Engineer: The target is a BRCT domain-containing protein from a Rhodospirillaceae bacterium, possibly just one domain of it: MAGKTLVFTGTLTAMGRAEAKMQAERYGARVSNTISKKTDYLIAGEAAGSKATKAQQLGITILSEEEWISLLDDYSS

The starting design is a 68-residue minibinder: SMTIEELMRYYQRLFRKDKKARKRAKRIVRYVRKLERRGGKTRRGRRKIFRIANYLFRQNLKDWRASQ

This is the structural model for those sequences.
Amino acid sequence: MAGKTLVFTGTLTAMGRAEAKMQAERYGARVSNTISKKTDYLIAGEAAGSKATKAQQLGITILSEEEWISLLDDYSS
Amino acid sequence: SMTIEELMRYYQRLFRKDKKARKRAKRIVRYVRKLERRGGKTRRGRRKIFRIANYLFRQNLKDWRASQ
């Protein structure tokens, strides 16, 4: 994930937001609170709101929490 | 050969004496059971769920060891 910019939205159920941010940063990603055209992935937990809508409008890839964890597992190999 | 249920039982027992690790393990178990309801009926789905569960429990183990 080196050089990628991520945004988290909604409620994560498998891990906390702080843990998710730490995992992303461990693999070289930046975590932002705002969505922009520079955002590579939106990680959408439960009850994702306006950020998910904005991501769709900007053509940003949206990952579910399950897909996020699968991505982490791939990098931990 | 290890099933998802066996994996969960193993890690819950491993973490039982540490309050923080036990709580995180229970959270992981709830999440894994949610995944099983959605996709645990096929061999491919169970394999995927097993990988996710294993990853989450191993991260919990890493955090627990660092806190010792």

Where do they meet?

Analyst: The target's site combines loop residues T13 to G16 and E46 with helical residues from E19 to Y27 and from E65 to S76. It mixes acidic groups with small or hydrophobic side chains, and the binder faces it with helices 2 and 3. Every structure and outcome here is computed by prediction, and none is measured in a laboratory. Each round is compared with the baseline, the best design so far.

Engineer: Round 1 is Y31M/Y55V. What happens?

Analyst: The pair is expected to reduce affinity greatly. In the starting design, Y31 on helix 2 rests against the target's A14 and I69 and hydrogen-bonds to the backbone of its E66. Y55 on helix 3 hydrogen-bonds to target Q23 and lies against L72, D73 and S76. The variant has no reliable placement. Both replacements give up a ring and a hydroxyl, but their shares of the loss cannot be separated.

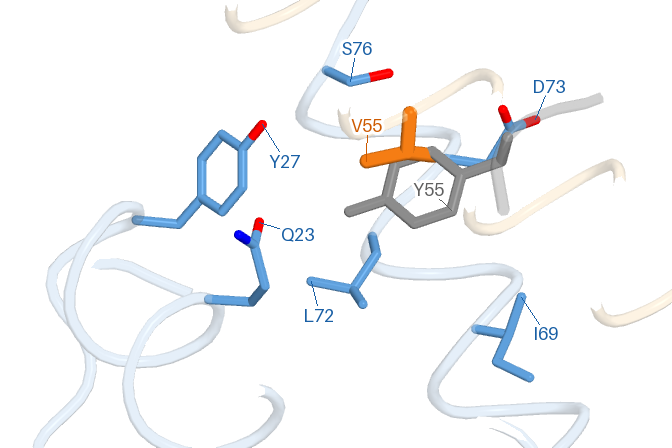
Y55V is shown near target Q23, Y27, I69, L72, D73 and S76, with the old side chain gray, the new one orange and target residues blue. In every panel, a dashed line is a polar contact in that particular model; some don't hold up in repeat predictions, and the text doesn't count them.

Engineer: What about K48N/K62Q in round 2?

Analyst: Predicted affinity stays about the same, so the baseline stands. On helix 3, K48 forms a salt bridge with target E66, and asparagine substitutes a hydrogen bond to the same residue. K62 sits near the similarly charged target R26, which glutamine only grazes. Either both changes matter little, or a weaker attraction offsets a relieved repulsion.

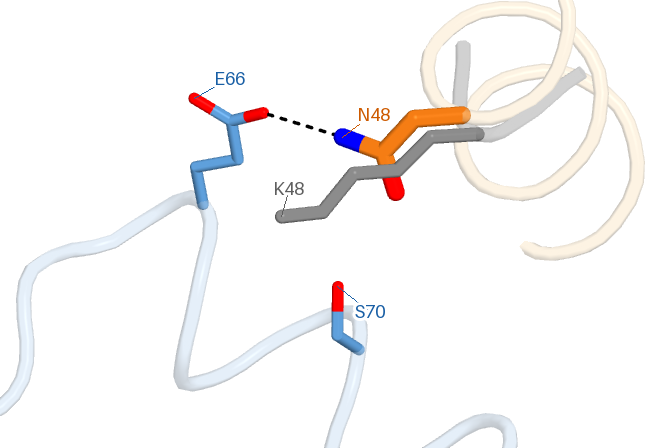
K48N is shown with target E66 and S70.

Engineer: Round 3 tries R27Y. How does it fare?

Analyst: It is expected to reduce affinity. The binder's R27, on helix 2, lies along A14 and M15 in the target's loop. With tyrosine there, the complex cannot be modelled with confidence. A long, flexible side chain may follow this loop better than a rigid ring does.

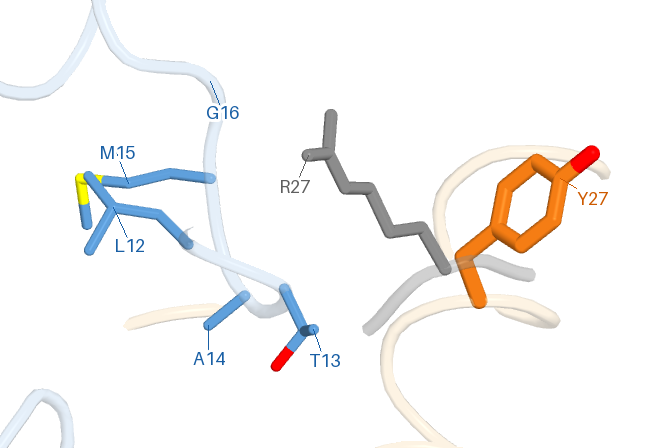
R27Y is shown beside the target stretch from L12 to G16.

Engineer: And R51Y in round 4?

Analyst: A large drop in affinity is predicted. R51 on helix 3 forms salt bridges with the target's neighbouring D73 and D74, and the tyrosine variant finds no dependable binding position. Arginine spreads its positive charge over a broad tip that suits adjacent carboxylates, and a neutral ring presumably cannot do that job.

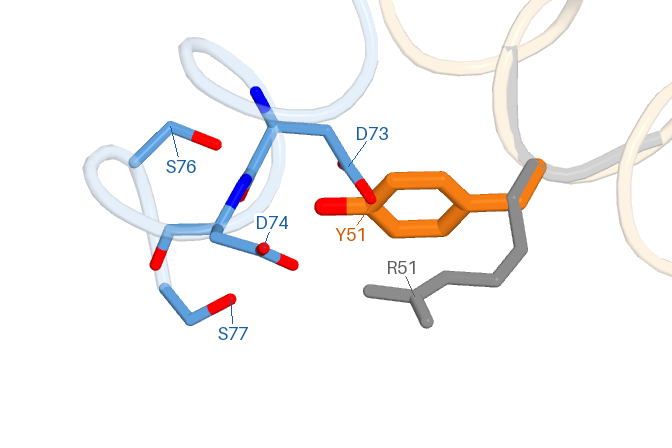
R51Y, overlaid on the earlier design's pose, is shown with target D73, D74, S76 and S77.

Engineer: Round 5 is D63E. What does that do?

Analyst: It is expected to leave affinity essentially unchanged. D63 on helix 3 lies near another negative charge, the target's E19. The longer glutamate no longer has that neighbour and just brushes target M22. Avoiding that repulsion apparently buys little, and D63 stays.

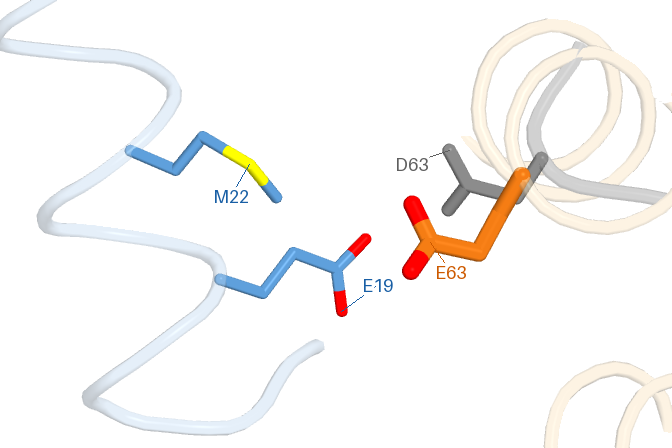
D63E is shown with target E19 and M22.

Engineer: How does round 6, Y55F/W64Y, compare?

Analyst: Expected affinity is about level with the baseline, and neither substitution is kept. F55 loses the hydrogen bond to target Q23, but still lies against L72, D73 and S76 and now reaches I69. Position 64, also on helix 3, makes no lasting target contact either way. Elsewhere, the binder's I52 leaves target I69, and K62 is no longer close to target R26. The ring at 55 may matter more than its hydroxyl, though the second substitution clouds the comparison.

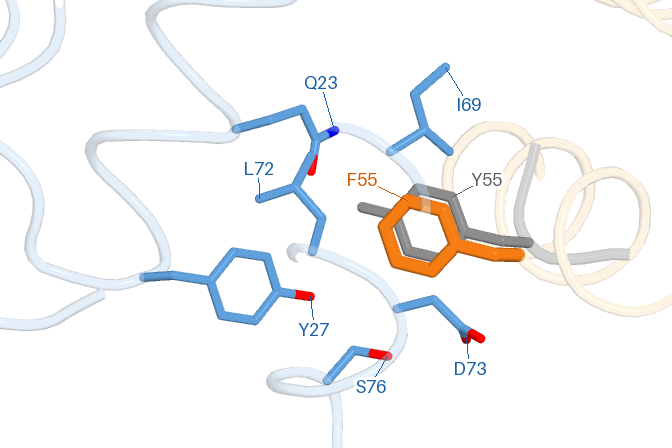
Y55F is shown among target Q23, Y27, I69, L72, D73 and S76.

Engineer: Round 7 changes the same position, with Y55R. What follows?

Analyst: That is expected to reduce affinity sharply. Tyrosine's contacts with target Q23, L72, D73 and S76 give way to an arrangement too uncertain to interpret. Arginine might look like a partner for D73, but the patch is partly hydrophobic and seems to prefer a broad aromatic face.

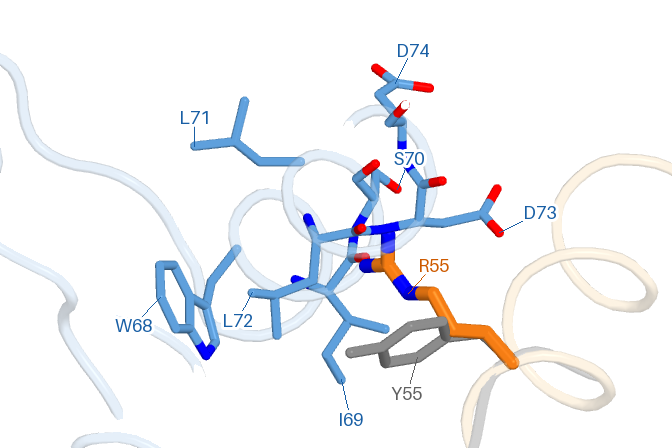
Y55R, placed on the earlier design's pose, is shown with target residues W68 to D74.

Engineer: What is the prediction for E5P in round 8?

Analyst: E5P is expected to enhance affinity, and it becomes the baseline. Position 5 is on helix 1, and neither residue there has a sustained contact with the target. Elsewhere, the binder's Y55 now also leans on target Q23, while K62 ceases to crowd target R26. Proline can be accommodated near the start of a helix and might influence the fold, but the contacts do not really explain the gain.

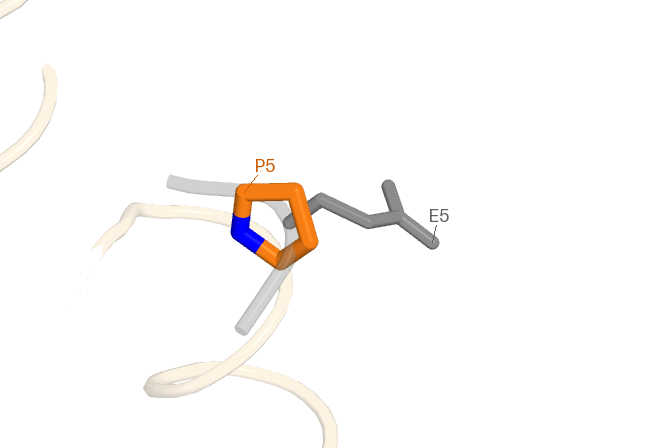
E5P is shown with no target residue near enough to be drawn.

Engineer: Round 9 adds L35Y to that. What is the result?

Analyst: Modelled affinity falls steeply. Leucine and tyrosine at this helix 2 position both touch target E66, but the surroundings change. The binder's Y31 trades its hydrogen bond to the E66 backbone for simple contact, I52 loses E66, and Y55 no longer leans on target Q23. K62 also returns toward target R26. The larger ring probably disturbs the fit of its neighbours.

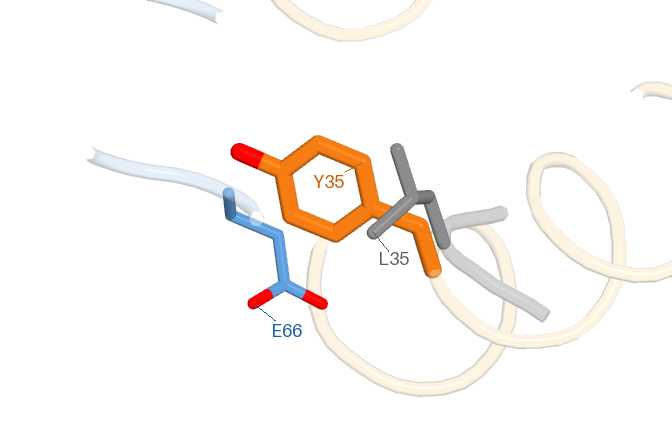
L35Y is shown with target E66.

Engineer: And round 10, R27H?

Analyst: The substitution is expected to reduce affinity. In this baseline, R27 lies along target A14 and M15, hydrogen-bonds to the A14 backbone and forms a salt bridge with E19. Histidine has only a hydrogen bond to the backbone of target T13. The binder's R24 takes over the A14 bond, but Y31, I52, Y55 and K62 suffer the same losses and crowding as in round 9. Like tyrosine, histidine seems a poor stand-in for arginine's reach and charge.

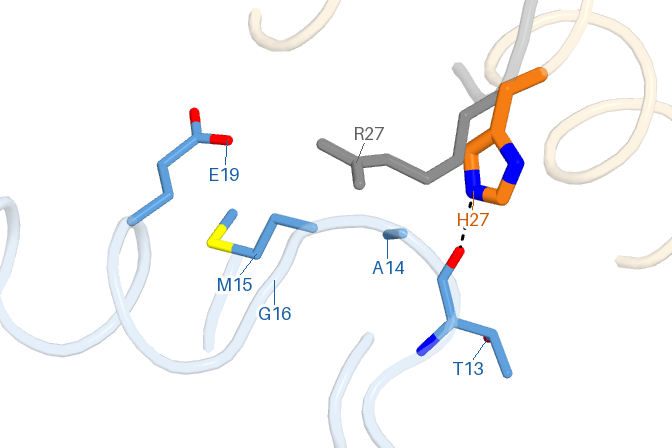
R27H is shown with target T13, A14, M15, G16 and E19.

Engineer: Round 11 is Y55F by itself. How does it do?

Analyst: No real change in affinity is expected, so tyrosine remains. Phenylalanine gives up target Q23, keeps L72, D73 and S76, and adds I69. The binder's R24 gains contact with target E19, and Q59 hydrogen-bonds to target Y27, while the binder's R27 and Y31 lose their bonds to the target backbone. With the substitution isolated, the hydroxyl at 55 looks dispensable.

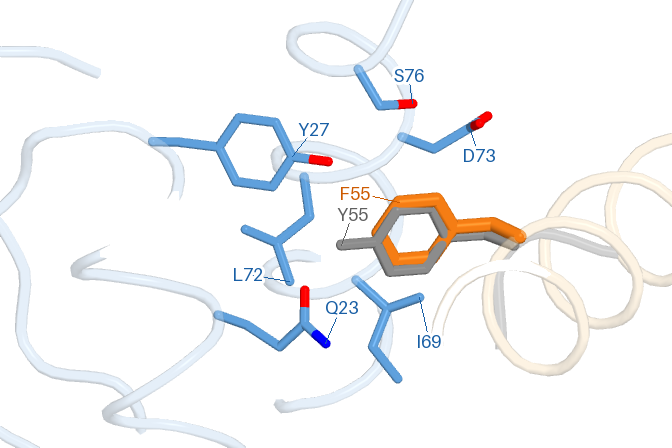
Y55F is shown with target Q23, Y27, I69, L72, D73 and S76.

Engineer: What about K62R in round 12?

Analyst: It is expected to enhance affinity and joins E5P in the baseline. K62 has no persistent target contact in the preceding design, whereas R62 lies against target R26 despite their shared positive charge. The flat tips of arginines can stack, so the added contact may outweigh the repulsion.

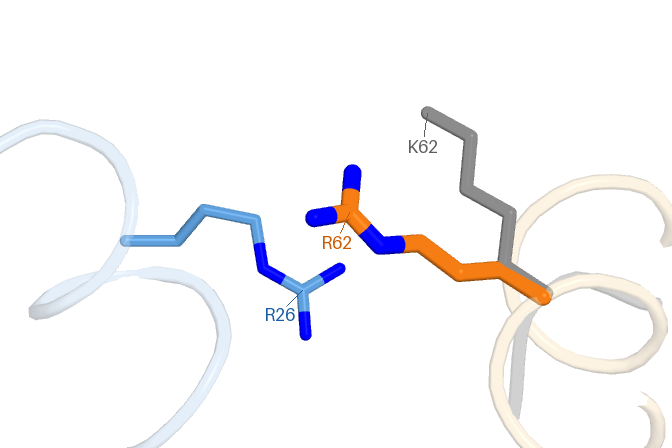
K62R is shown with target R26.

Engineer: Round 13 is R51I. What comes of it?

Analyst: It is expected to reduce affinity by a wide margin. Isoleucine cannot form arginine's salt bridges with target D73 and D74, and no convincing complex emerges. An aromatic and an aliphatic replacement now agree, which suggests that this acidic pair needs a charged partner.

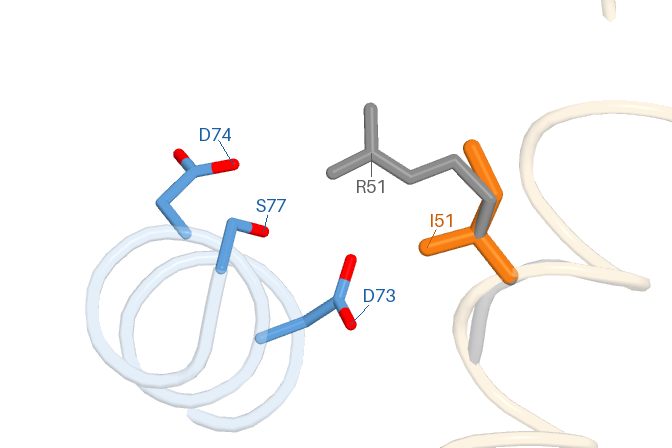
R51I, superimposed on the earlier design's pose, is shown with target D73, D74 and S77.

Engineer: How about Y31K in round 14?

Analyst: Predicted affinity is far lower. Y31 here touches target T13, A14 and I69 and hydrogen-bonds to the E66 backbone, while the lysine variant has no trustworthy placement. Although target E65 and E66 are nearby, a positive charge seems no replacement for a ring that spans the gap between loop and helix.

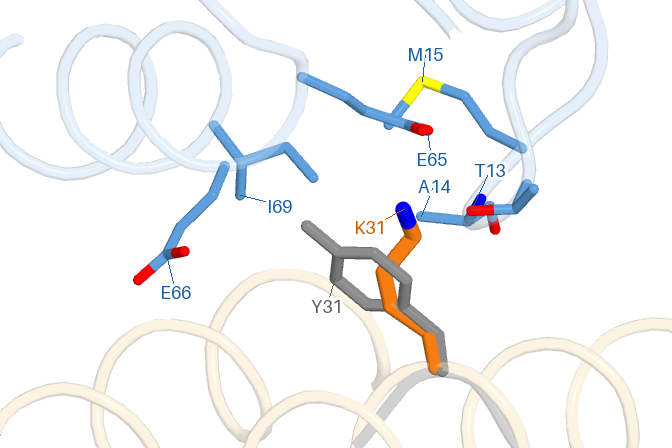
Y31K, set on the earlier design's pose, is shown with target T13, A14, M15, E65, E66 and I69.

Engineer: Round 15 combines R27S/Q59E. What happens there?

Analyst: Together they are expected to reduce affinity heavily. The binder's R27 runs along target T13, A14 and M15, bonding to the A14 backbone and pairing with E19. Q59 on helix 3 touches target Q23 and hydrogen-bonds to R26. The variant's position is unresolved. Serine is probably too short for arginine's role, and glutamate adds negative charge facing a largely acidic site, but neither can be blamed alone.

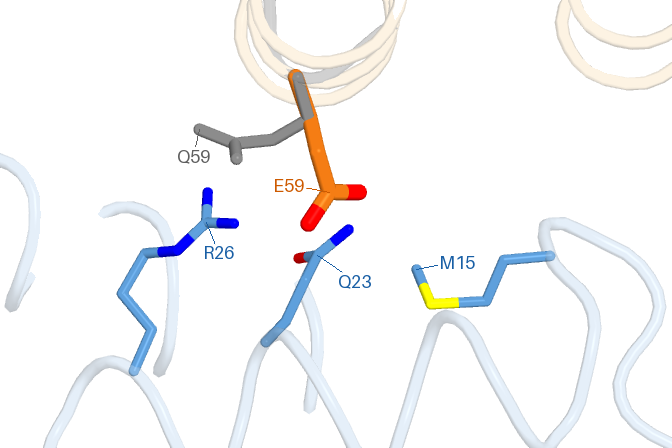
Q59E, laid over the earlier design's pose, is shown with target M15, Q23 and R26.

Engineer: And E36L/Y55W in round 16?

Analyst: This pair is expected to enhance affinity, and both substitutions enter the baseline. Position 36 on helix 2 has no regular target contact before or after. Y55 hydrogen-bonds to target Q23 and touches L72, D73 and S76. W55 instead spreads across target Q23, Y27, I69, L72 and D73, with hydrogen bonds to Y27 and S76. The binder's L56 also reaches target A14, while its R27 loses the salt bridge with E19. The larger ring is a plausible source of the gain, but nothing separates it from E36L.

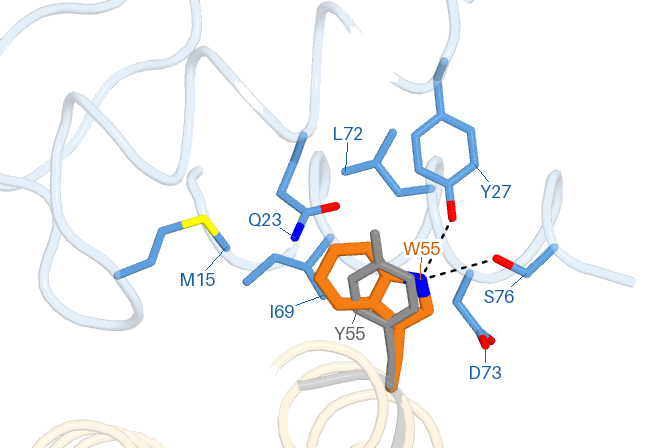
Y55W is shown with target M15, Q23, Y27, I69, L72, D73 and S76.

Engineer: Round 17 is W55R. What is the outlook?

Analyst: A major loss of affinity is expected. Tryptophan's broad contact and its hydrogen bonds to target Y27 and S76 are replaced by an uncertain docking arrangement. As in round 7, a flexible, charged side chain appears ill suited to a patch that accepts aromatic rings.

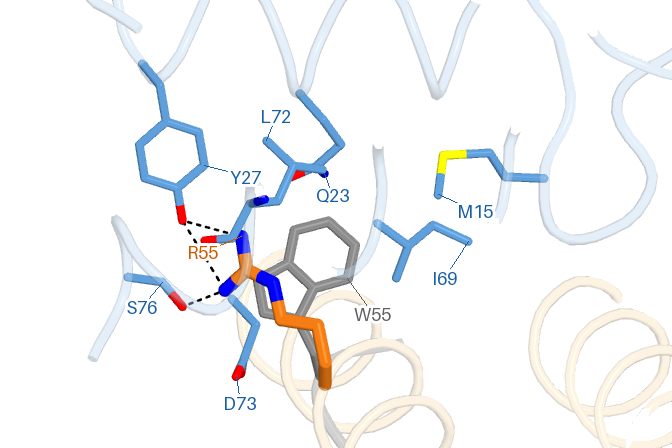
W55R is shown with target M15, Q23, Y27, I69, L72, D73 and S76.

Engineer: What does L56R/R62Y do in round 18?

Analyst: It is expected to reduce affinity substantially. L56 on helix 3 nestles against target A14 and I69, and R62 lies against target R26. The variant cannot be placed confidently. Putting a charge against a hydrophobic surface is likely costly, though the change at 62 may contribute too.

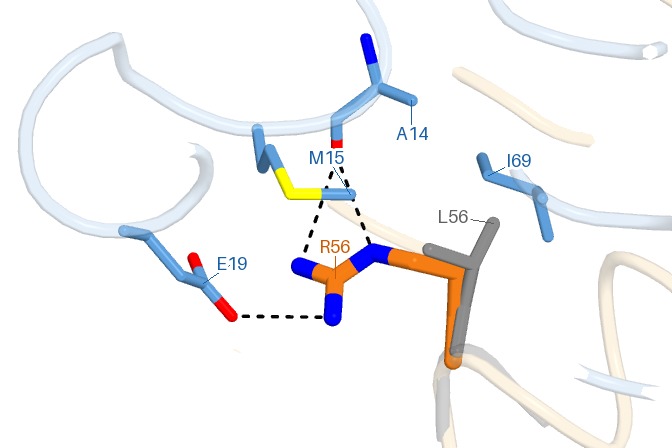
L56R, overlaid on the earlier design's pose, is shown with target A14, M15, E19 and I69.

Engineer: Which design comes out best overall?

Analyst: The one from round 16, carrying E5P/E36L/Y55W/K62R. Its interface is modelled with confidence, and its predicted affinity is far above that of the start. Its sequence is: SMTIPELMRYYQRLFRKDKKARKRAKRIVRYVRKLLRRGGKTRRGRRKIFRIANWLFRQNLRDWRASQ

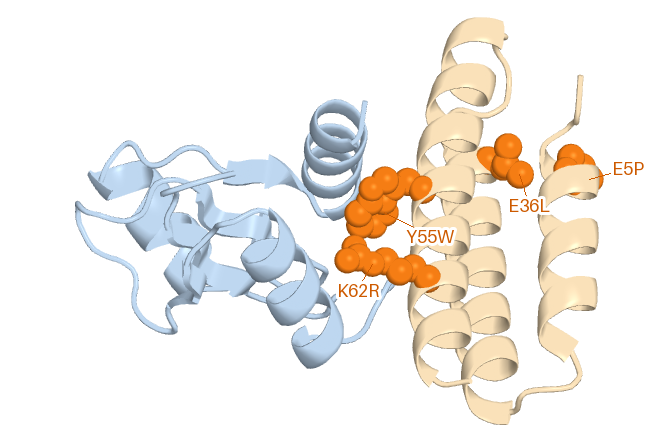
The final complex is shown with the target pale blue, the binder pale orange and the side chains that differ from the start as orange spheres.

Engineer: So what does this target want from a binder?

Analyst: The predictions favor an aromatic and hydrophobic centre bordered by positive charges. Binder position 55 wants a ring: tyrosine and phenylalanine are comparable, and the best design has tryptophan reaching from target Q23 and Y27 to L72 and S76. Y31 spans the target's loop and I69, with I52 and L56 supplying further nonpolar contact and a compact leucine at 35 beside target E66.

Around that centre, they favor arginine at 51 for target D73 and D74, at 27 for the A14 and M15 loop, and at 62 against R26. The binder's K34 and K48 pair with target E46 and E66, though 48 appears more tolerant. Proline at 5 is favored without a clear interface reason.

The changes they disfavor are a neutral side chain at 51, tyrosine or histidine at 27, extra bulk at 35, and a positive charge replacing the ring at 31 or 55. Arginine at 56 is also suspect, on evidence from a paired substitution only. Acidic as this site is, positive charge appears to help only where it leaves the nonpolar contacts intact.